Scientist: The target is PTS transporter subunit EIIB from Mycoplasma phocimorsus, possibly a single domain of it: MLKKAPKKSKKINNNISIKINKLIENLGSKQNISFAEANMSRIKIGVYDINLVNIDAIQKEKRISGIMKQSSCVTLIVGRDSTLIQQKINEVISEQ

The starting minibinder is: DEDEEILRYIFKELLEEFASAEFIFHKDASPEIKIFLKDVIKERWEERGSPDEEIDEDDVDKYVDILFKYVKSGDKNVERFLRELQ

The predicted pose of the binder on its target:
């Protein structure tokens, strides 16, 4: 009976999970996020208080190529991971 | 020419929209920012109900290059960047 660790399809799920929690903290915690909406290579994130968003900290995340800041939302330029990141953010904010 | 008129309108809309935004990015990410700008132009092209016809990529890239200068400069002078299309 083989209970040896099966060969895992190599994917860095741990890194994605860690980045999402850090990103949410830098957006002002999940309580500051009103919505997340992905389109192509970007995620538009609605926020209740733009002053709680730590732009400098978000900018240091290497997977984020740029940030477009507006009065009640930020758009993160992230490339192909946009849909996955949006889904993970929405999972966290819907958990309460 | 109809396609070019639509692209000019999209470009003007984007200049005006981006005037109220602040862009933050490292200069090393310029290719990724240009991809983002191209995506936004193509999204607006599709939203206008244009048929799925060929868009001239050289024309799109021209508008992307001008939009990139606009967002990189932080200059809110829409009229100056509209003039670069001439």
């Amino acid at each position: 009976m083989l209970k040896k660790a099966p060969k895992k399809s190599k994917k860095i799920n741990n890194n994605i999970s860690i980045k999402i929690n850090k990103l949410i903290e830098n957006l002002g915690s999940k309580q500051n996020i009103s919505f997340a909406e992905a389109n192509m290579s970007r995620i538009k994130i609605g926020v209740y208080d733009i002053n709680l968003v730590n732009i400098d900290a978000i900018q240091k995340e290497k997977r984020i190529s740029g940030i477009m800041k507006q009065s009640s939302c930020v758009t993160l330029i992230v490339g192909r991971d946009s849909t996955l990141i949006q889904q993970k953010i929405n999972e966290v904010i819907s958990e309460q | 020419d109809e396609d070019e008129e639509i692209l000019r309108y999209i470009f003007k809309e984007l200049l005006e929209e981006f005037a109220s935004a602040e862009f933050i990015f490292h200069k090393d990410a310029s290719p990724e920012i240009k991809i983002f700008l191209k995506d936004v132009i193509k999204e607006r092209w599709e939203e206008r109900g244009s048929p799925d016809e060929e868009i001239d990529e050289d024309d799109v890239d021209k508008y992307v290059d001008i939009l990139f200068k606009y967002v990189k400069s932080g200059d809110k002078n829409v009229e100056r960047f509209l003039r670069e299309l001439q």

Colleague: All structures and binding effects here are computed predictions, not measurements.

Scientist: The first trial changes binder Phe23 to Leu, Ile24 to Lys and Phe25 to Ser. What do the originals touch?

Colleague: Phe23 rests on target Met68, Ile24 lies against Ile55 and Gln59, and Phe25 grazes Gln59, Ser65 and Gly66. The variant ranks worse. Lys24 forms a salt bridge with target Asp56 but leaves Ile55, suggesting that the charge pair cannot make up for lost hydrophobic packing.

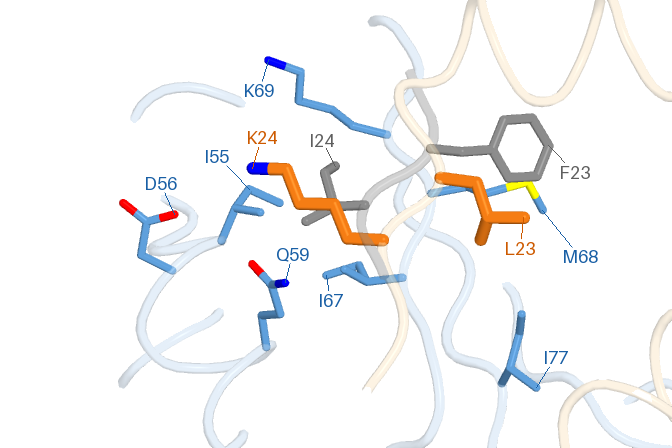
Ile24 to Lys and Phe23 to Leu near target Ile55, Asp56 and Met68, with old side chains gray, new ones orange and target residues blue. Here and below, any dashes link polar atoms that lie close in one sampled model; the text goes by what most predictions agree on, which may be fewer bonds.

Scientist: What about Ala21 to Asp with Phe25 to Tyr?

Colleague: Ala21 sits against target Met68 and Gln70, while Phe25 is peripheral. Predicted affinity is far lower. Asp21 hydrogen-bonds to Gln70, but a charge beside nonpolar Met68 may be costly, and Tyr25 makes no lasting contact.

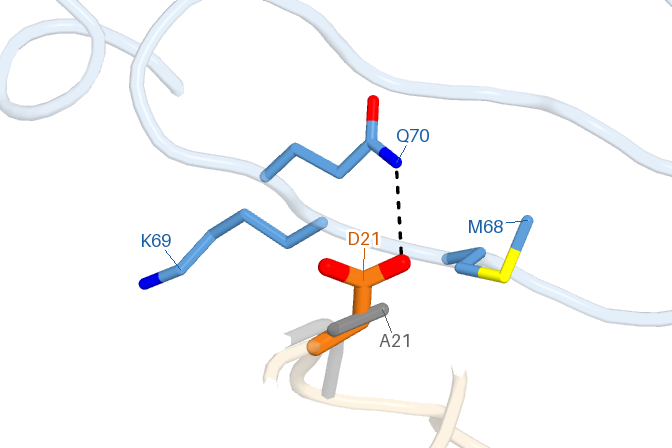
Ala21 to Asp beside target Met68, Lys69 and Gln70.

Scientist: And Ile33 to Thr with Glu43 to Trp, in the second helix?

Colleague: Ile33 brushes target Ser65, Gly66 and Ile77; Glu43 hydrogen-bonds to Asn39 and pairs with Arg42. The modelled interaction gets much weaker. Thr33 loses touch and Trp43 only leans on Asn39, so the missing salt bridge is a plausible cause.

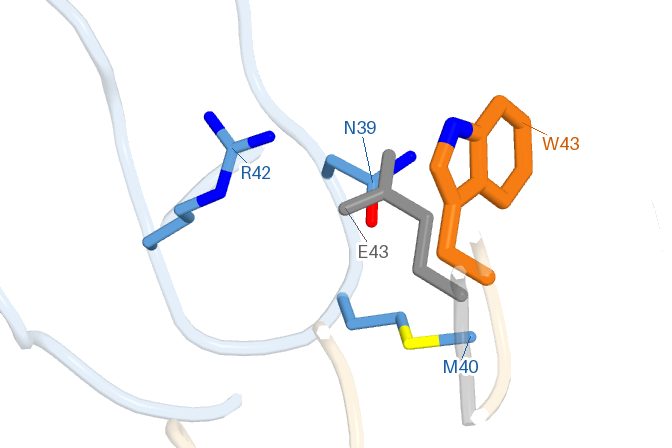
Glu43 to Trp near target Asn39, Met40 and Arg42.

Scientist: How do Ile24 to Tyr and Gly74 to Pro fare?

Colleague: Besides its side-chain contacts, Ile24 has a backbone hydrogen bond to target Ile67; Gly74 is off the interface. This scores above the start and becomes the parent sequence. Tyr24 keeps those contacts and reaches target Lys69, which now forms a salt bridge with binder Glu22. The ring's broader coverage probably helps, though proline may also stiffen its loop.

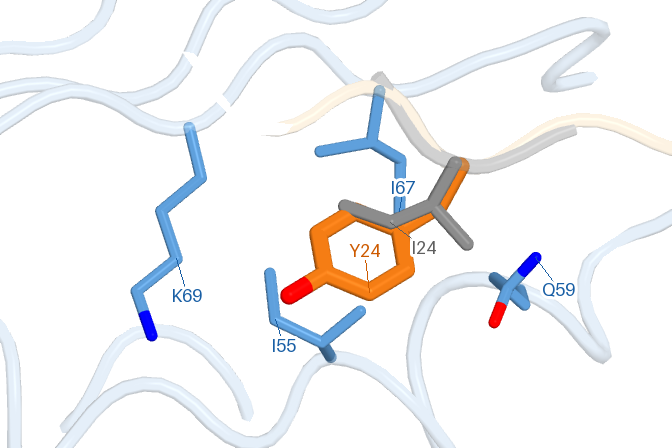
Ile24 to Tyr among target Ile55, Gln59, Ile67 and Lys69.

Scientist: What happens with Glu16 to Lys and Ala29 to Lys?

Colleague: Glu16 has no steady partner, and Ala29 touches target Ser65. The ranking is about level, so neither is kept. Lys29 still meets Ser65, and neither lysine gains a partner.

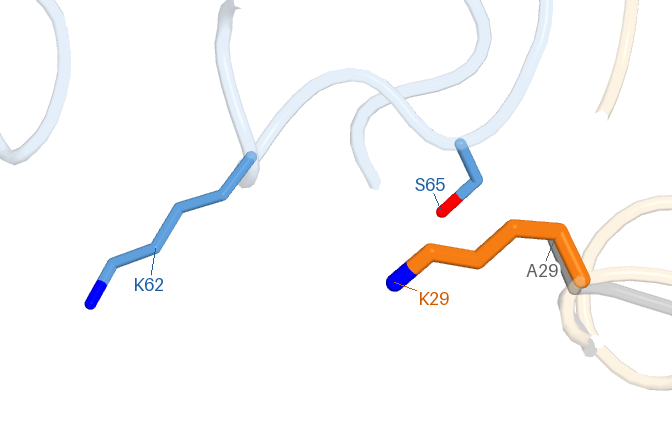
Ala29 to Lys near target Lys62 and Ser65.

Scientist: Suppose we change Phe23 to Gln, Phe36 to Glu and Glu43 to Ser?

Colleague: Both rings contact target Met68, Phe36 also covers Arg42 and Ile77, and Glu43 holds Asn39 and Arg42. The design ranks far worse, and its placement is uncertain. Losing hydrophobic cover and a salt bridge together is probably too much.

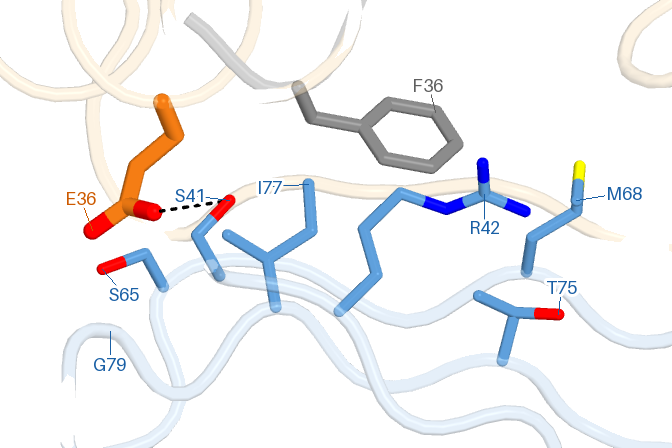
Phe36 to Glu near target Arg42, Met68 and Ile77.

Scientist: And Ala21 to Asp, Glu22 to Asp and Phe23 to Ile?

Colleague: Ala21 and Phe23 flank target Met68, while Glu22 holds Lys69 through backbone and side chain. Predicted affinity is much lower, with no reliable binding geometry. Aspartate generally suits strands poorly, so the pairing with the target's strand may suffer.

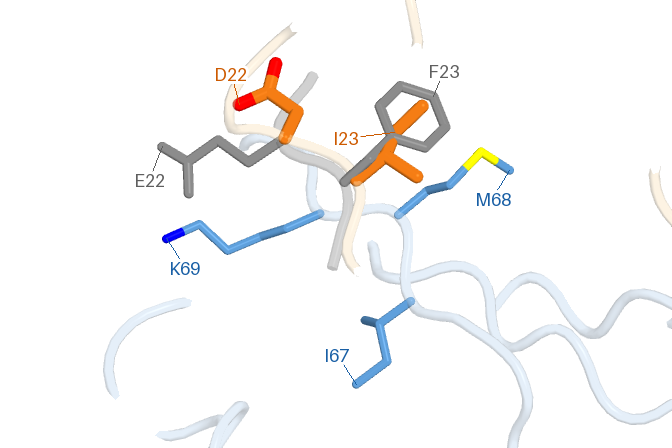
Glu22 to Asp and Phe23 to Ile beside target Ile67, Met68 and Lys69.

Scientist: What of Ala21 to Lys, Phe25 to Leu and Ile33 to Gly?

Colleague: Ala21 touches target Met68; the others skim Ser65 and Gly66. This scores far below the parent sequence. The binder shifts, its Phe18 and Lys21 leaving Met68 and its Tyr24 leaving Ile55. Lysine may not fit there, or glycine may loosen the helix.

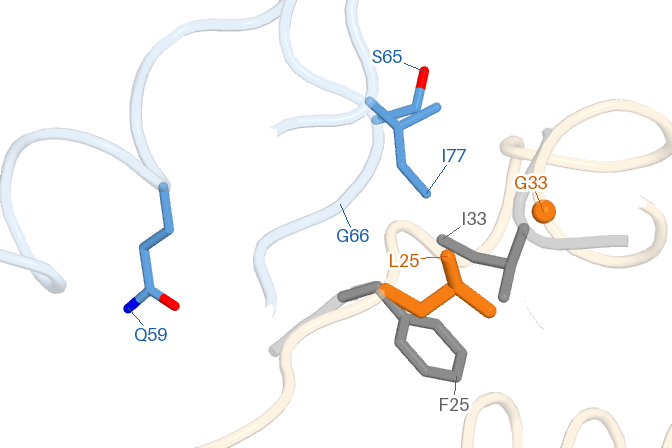
Phe25 to Leu and Ile33 to Gly near target Ser65, Gly66 and Ile77.

Scientist: How about binder Asp39 to Phe and Val40 to Asp?

Colleague: Asp39 contacts target Met40 and hydrogen-bonds to Ser41, while Val40 just reaches Arg42. Predicted affinity is essentially unchanged, and the parent sequence stays. Phe39 lies against Met40 and Ser41, perhaps offsetting the lost hydrogen bond. Asp40 finds no steady partner.

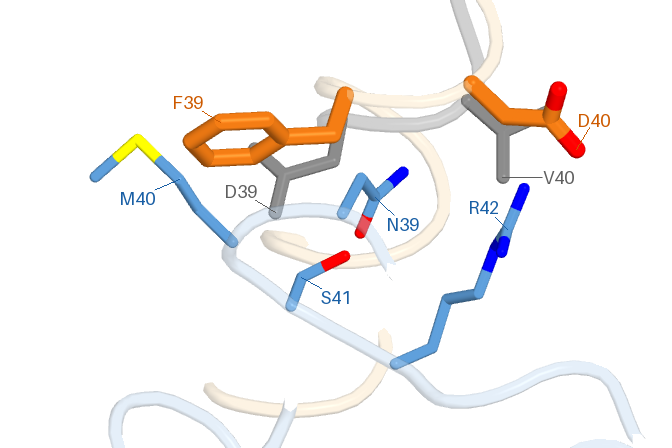
Asp39 to Phe and Val40 to Asp facing target Met40, Ser41 and Arg42.

Scientist: Take Phe23 to Arg, Ile33 to Asn and Glu43 to Asp.

Colleague: Phe23 covers target Met68, Ile33 brushes Ile77, and Glu43 pairs with Arg42. The variant ranks far worse and cannot be placed confidently. Arginine probably suits the nonpolar patch poorly, and the shorter acid may not reach Arg42.

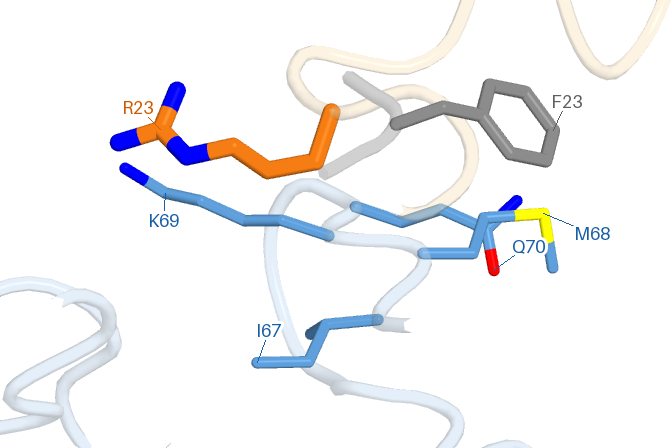
Phe23 to Arg, laid onto the earlier design's pose, near target Met68.

Scientist: What about Phe23 to Met, Phe25 to Asn and Phe36 to Tyr?

Colleague: Phe23 and Phe36 share target Met68, with Phe25 at the margin. The modelled interaction gets far weaker. Met23 still touches Met68, while Tyr36 keeps only Arg42 and Ile77. Its hydroxyl may be unwelcome, though losing the other rings could also disturb the binder's fold.

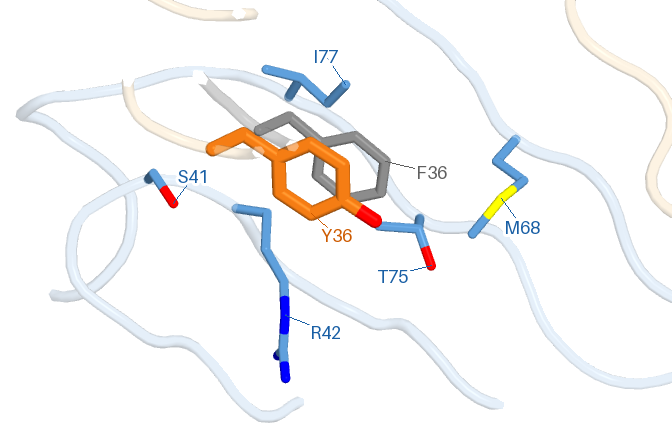
Phe36 to Tyr near target Arg42, Met68 and Ile77.

Scientist: And Val40 to Glu, Ser50 to Pro and Lys76 to Arg?

Colleague: Only Val40 touches the target, faintly, at Arg42. Predicted affinity is higher, and all three changes enter the parent sequence. Glu40 forms a salt bridge with Arg42 and a hydrogen bond to Asn39. Its extra length probably supplies the reach Asp40 lacks, although the loop changes may contribute.

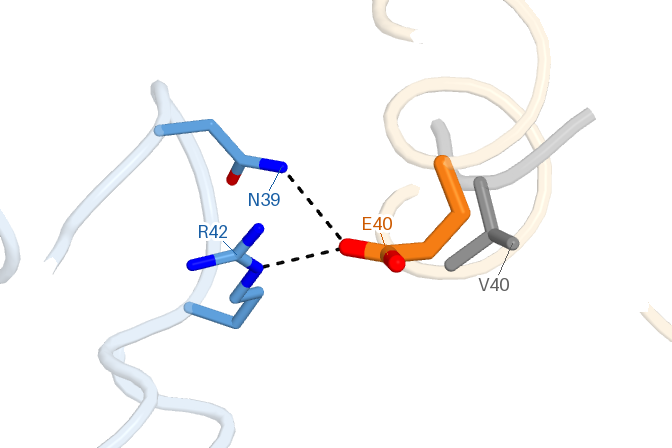
Val40 to Glu beside target Asn39 and Arg42.

Scientist: Where do Phe25 to Leu and Glu32 to Ile lead?

Colleague: Phe25 skims target Ser65, Gly66 and Ile77, and Glu32 rests on Ser65. The variant ties approximately with the parent sequence and is set aside. Leu25 stays marginal, and Ile32 adds target Gly79 with no clear benefit, suggesting a tolerant edge.

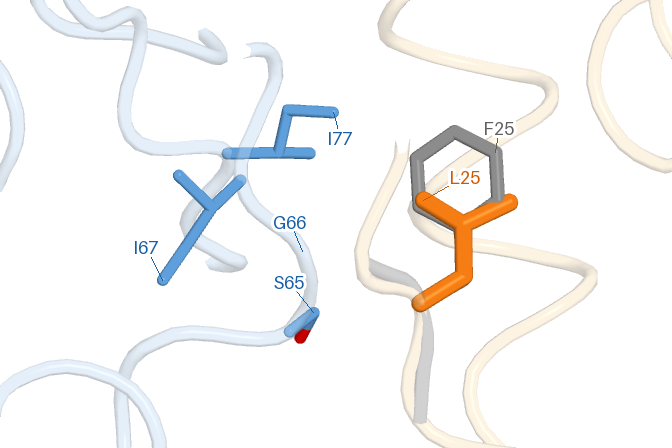
Phe25 to Leu near target Ser65, Gly66, Ile67 and Ile77.

Scientist: Consider Phe23 to Ile, Ala29 to Lys and Val71 to Ile.

Colleague: Phe23 meets target Met68, Ala29 meets Ser65, and Val71 is off the interface. This scores far below the parent sequence, without a dependable pose. Lys29 is tolerated in an earlier trial, so suspicion falls on the isoleucines.

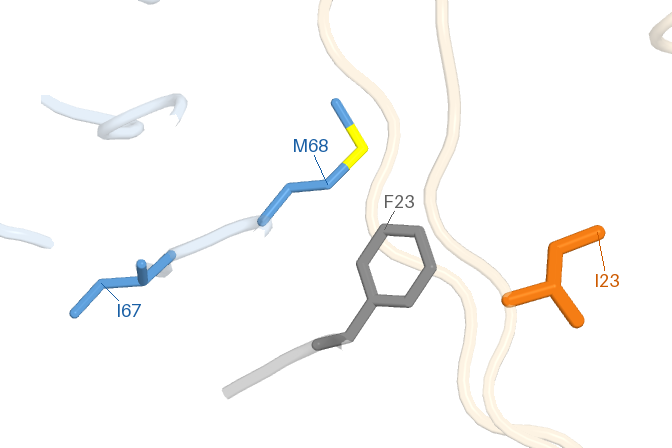
Phe23 to Ile, laid onto the earlier design's pose, near target Ile67 and Met68.

Scientist: What if Phe23 to Ile comes with Tyr24 to Phe and Ala29 to Val?

Colleague: Between the Met68 and Ser65 contacts, Tyr24 spans target Ile55, Gln59, Ile67 and Lys69. The design ranks worse. Ile23 and Val29 keep their partners, but Phe24 loses Gln59 and Lys69. Both the hydroxyl at 24 and the ring at 23 may matter.

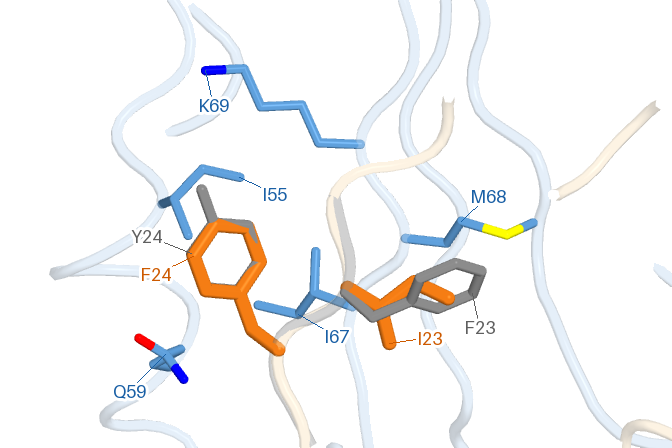
Tyr24 to Phe and Phe23 to Ile near target Ile55, Gln59, Met68 and Lys69.

Scientist: How do Glu22 to Thr, Ala29 to Lys and Pro31 to Ala do?

Colleague: Glu22 has a salt bridge and backbone bond to target Lys69, Ala29 touches Ser65, and Pro31 has no steady contact. The modelled interaction gets stronger, making this the parent sequence. Thr22 keeps only the backbone bond and Lys29 stays on Ser65, while binder Phe36 gains contact with Met68 and Thr75. Threonine's preference for strands may outweigh the salt bridge, but no change is isolated.

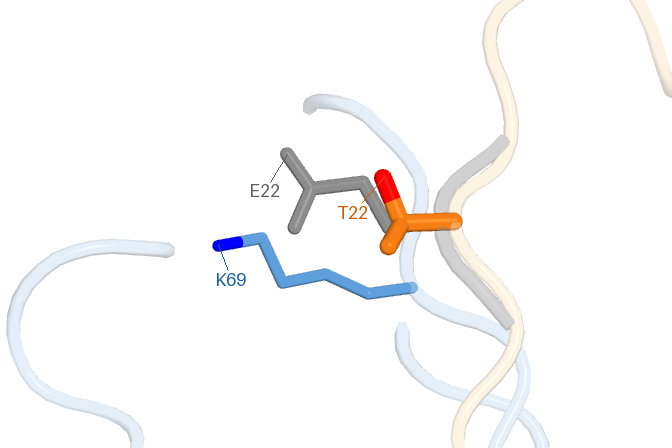
Glu22 to Thr beside target Lys69.

Scientist: And Thr22 to Glu, Phe23 to Gly and Glu40 to Gln?

Colleague: Thr22 bonds to target Lys69's backbone, Phe23 covers Met68, and Glu40 pairs with Arg42. Predicted affinity is far lower. Glu22 restores its salt bridge, but Gly23 and Gln40 scarcely reach the target. Losing the ring and the charge at 40 probably dominates.

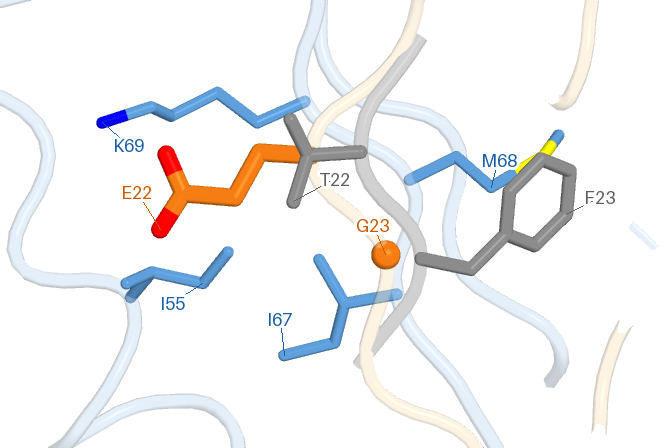
Thr22 to Glu and Phe23 to Gly along target Ile67, Met68 and Lys69.

Scientist: Which design is best overall?

Colleague: The one carrying Thr22, Tyr24, Lys29, Ala31, Glu40, Pro50, Pro74 and Arg76. It ranks far better than the start, with a confidently predicted interface: DEDEEILRYIFKELLEEFASATFYFHKDKSAEIKIFLKDEIKERWEERGPPDEEIDEDDVDKYVDILFKYVKSPDRNVERFLRELQ

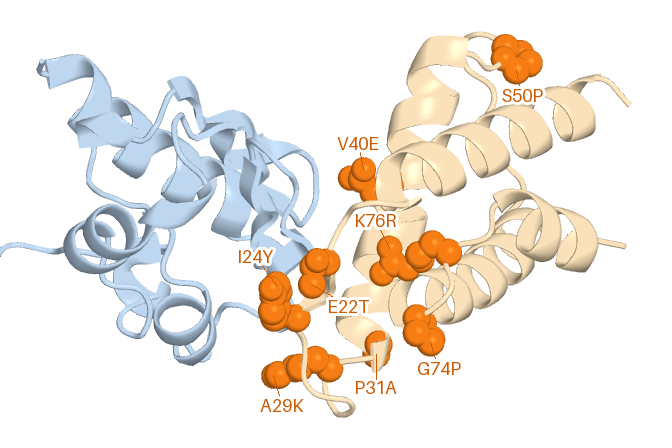
The final complex, with the target pale blue, the binder pale orange and side chains that differ from the start as orange spheres.

Scientist: So what does this target want from a binder?

Colleague: The predictions favor a strand whose backbone pairs with target Ile67 and Lys69, with threonine at binder position 22 and tyrosine at 24 spreading over Ile55, Ile67 and Lys69. Target Met68 wants nonpolar cover from binder Phe18, Ala21, Phe23 and Phe36, while target Arg42 suits glutamates at 40 and 43. Binder positions 25, 29, 32 and 39 tolerate some variation.

Avoid charging position 21 or replacing Phe23, Ile33, Phe36 or Glu43. Every such variant ranks worse, although each also carries other changes.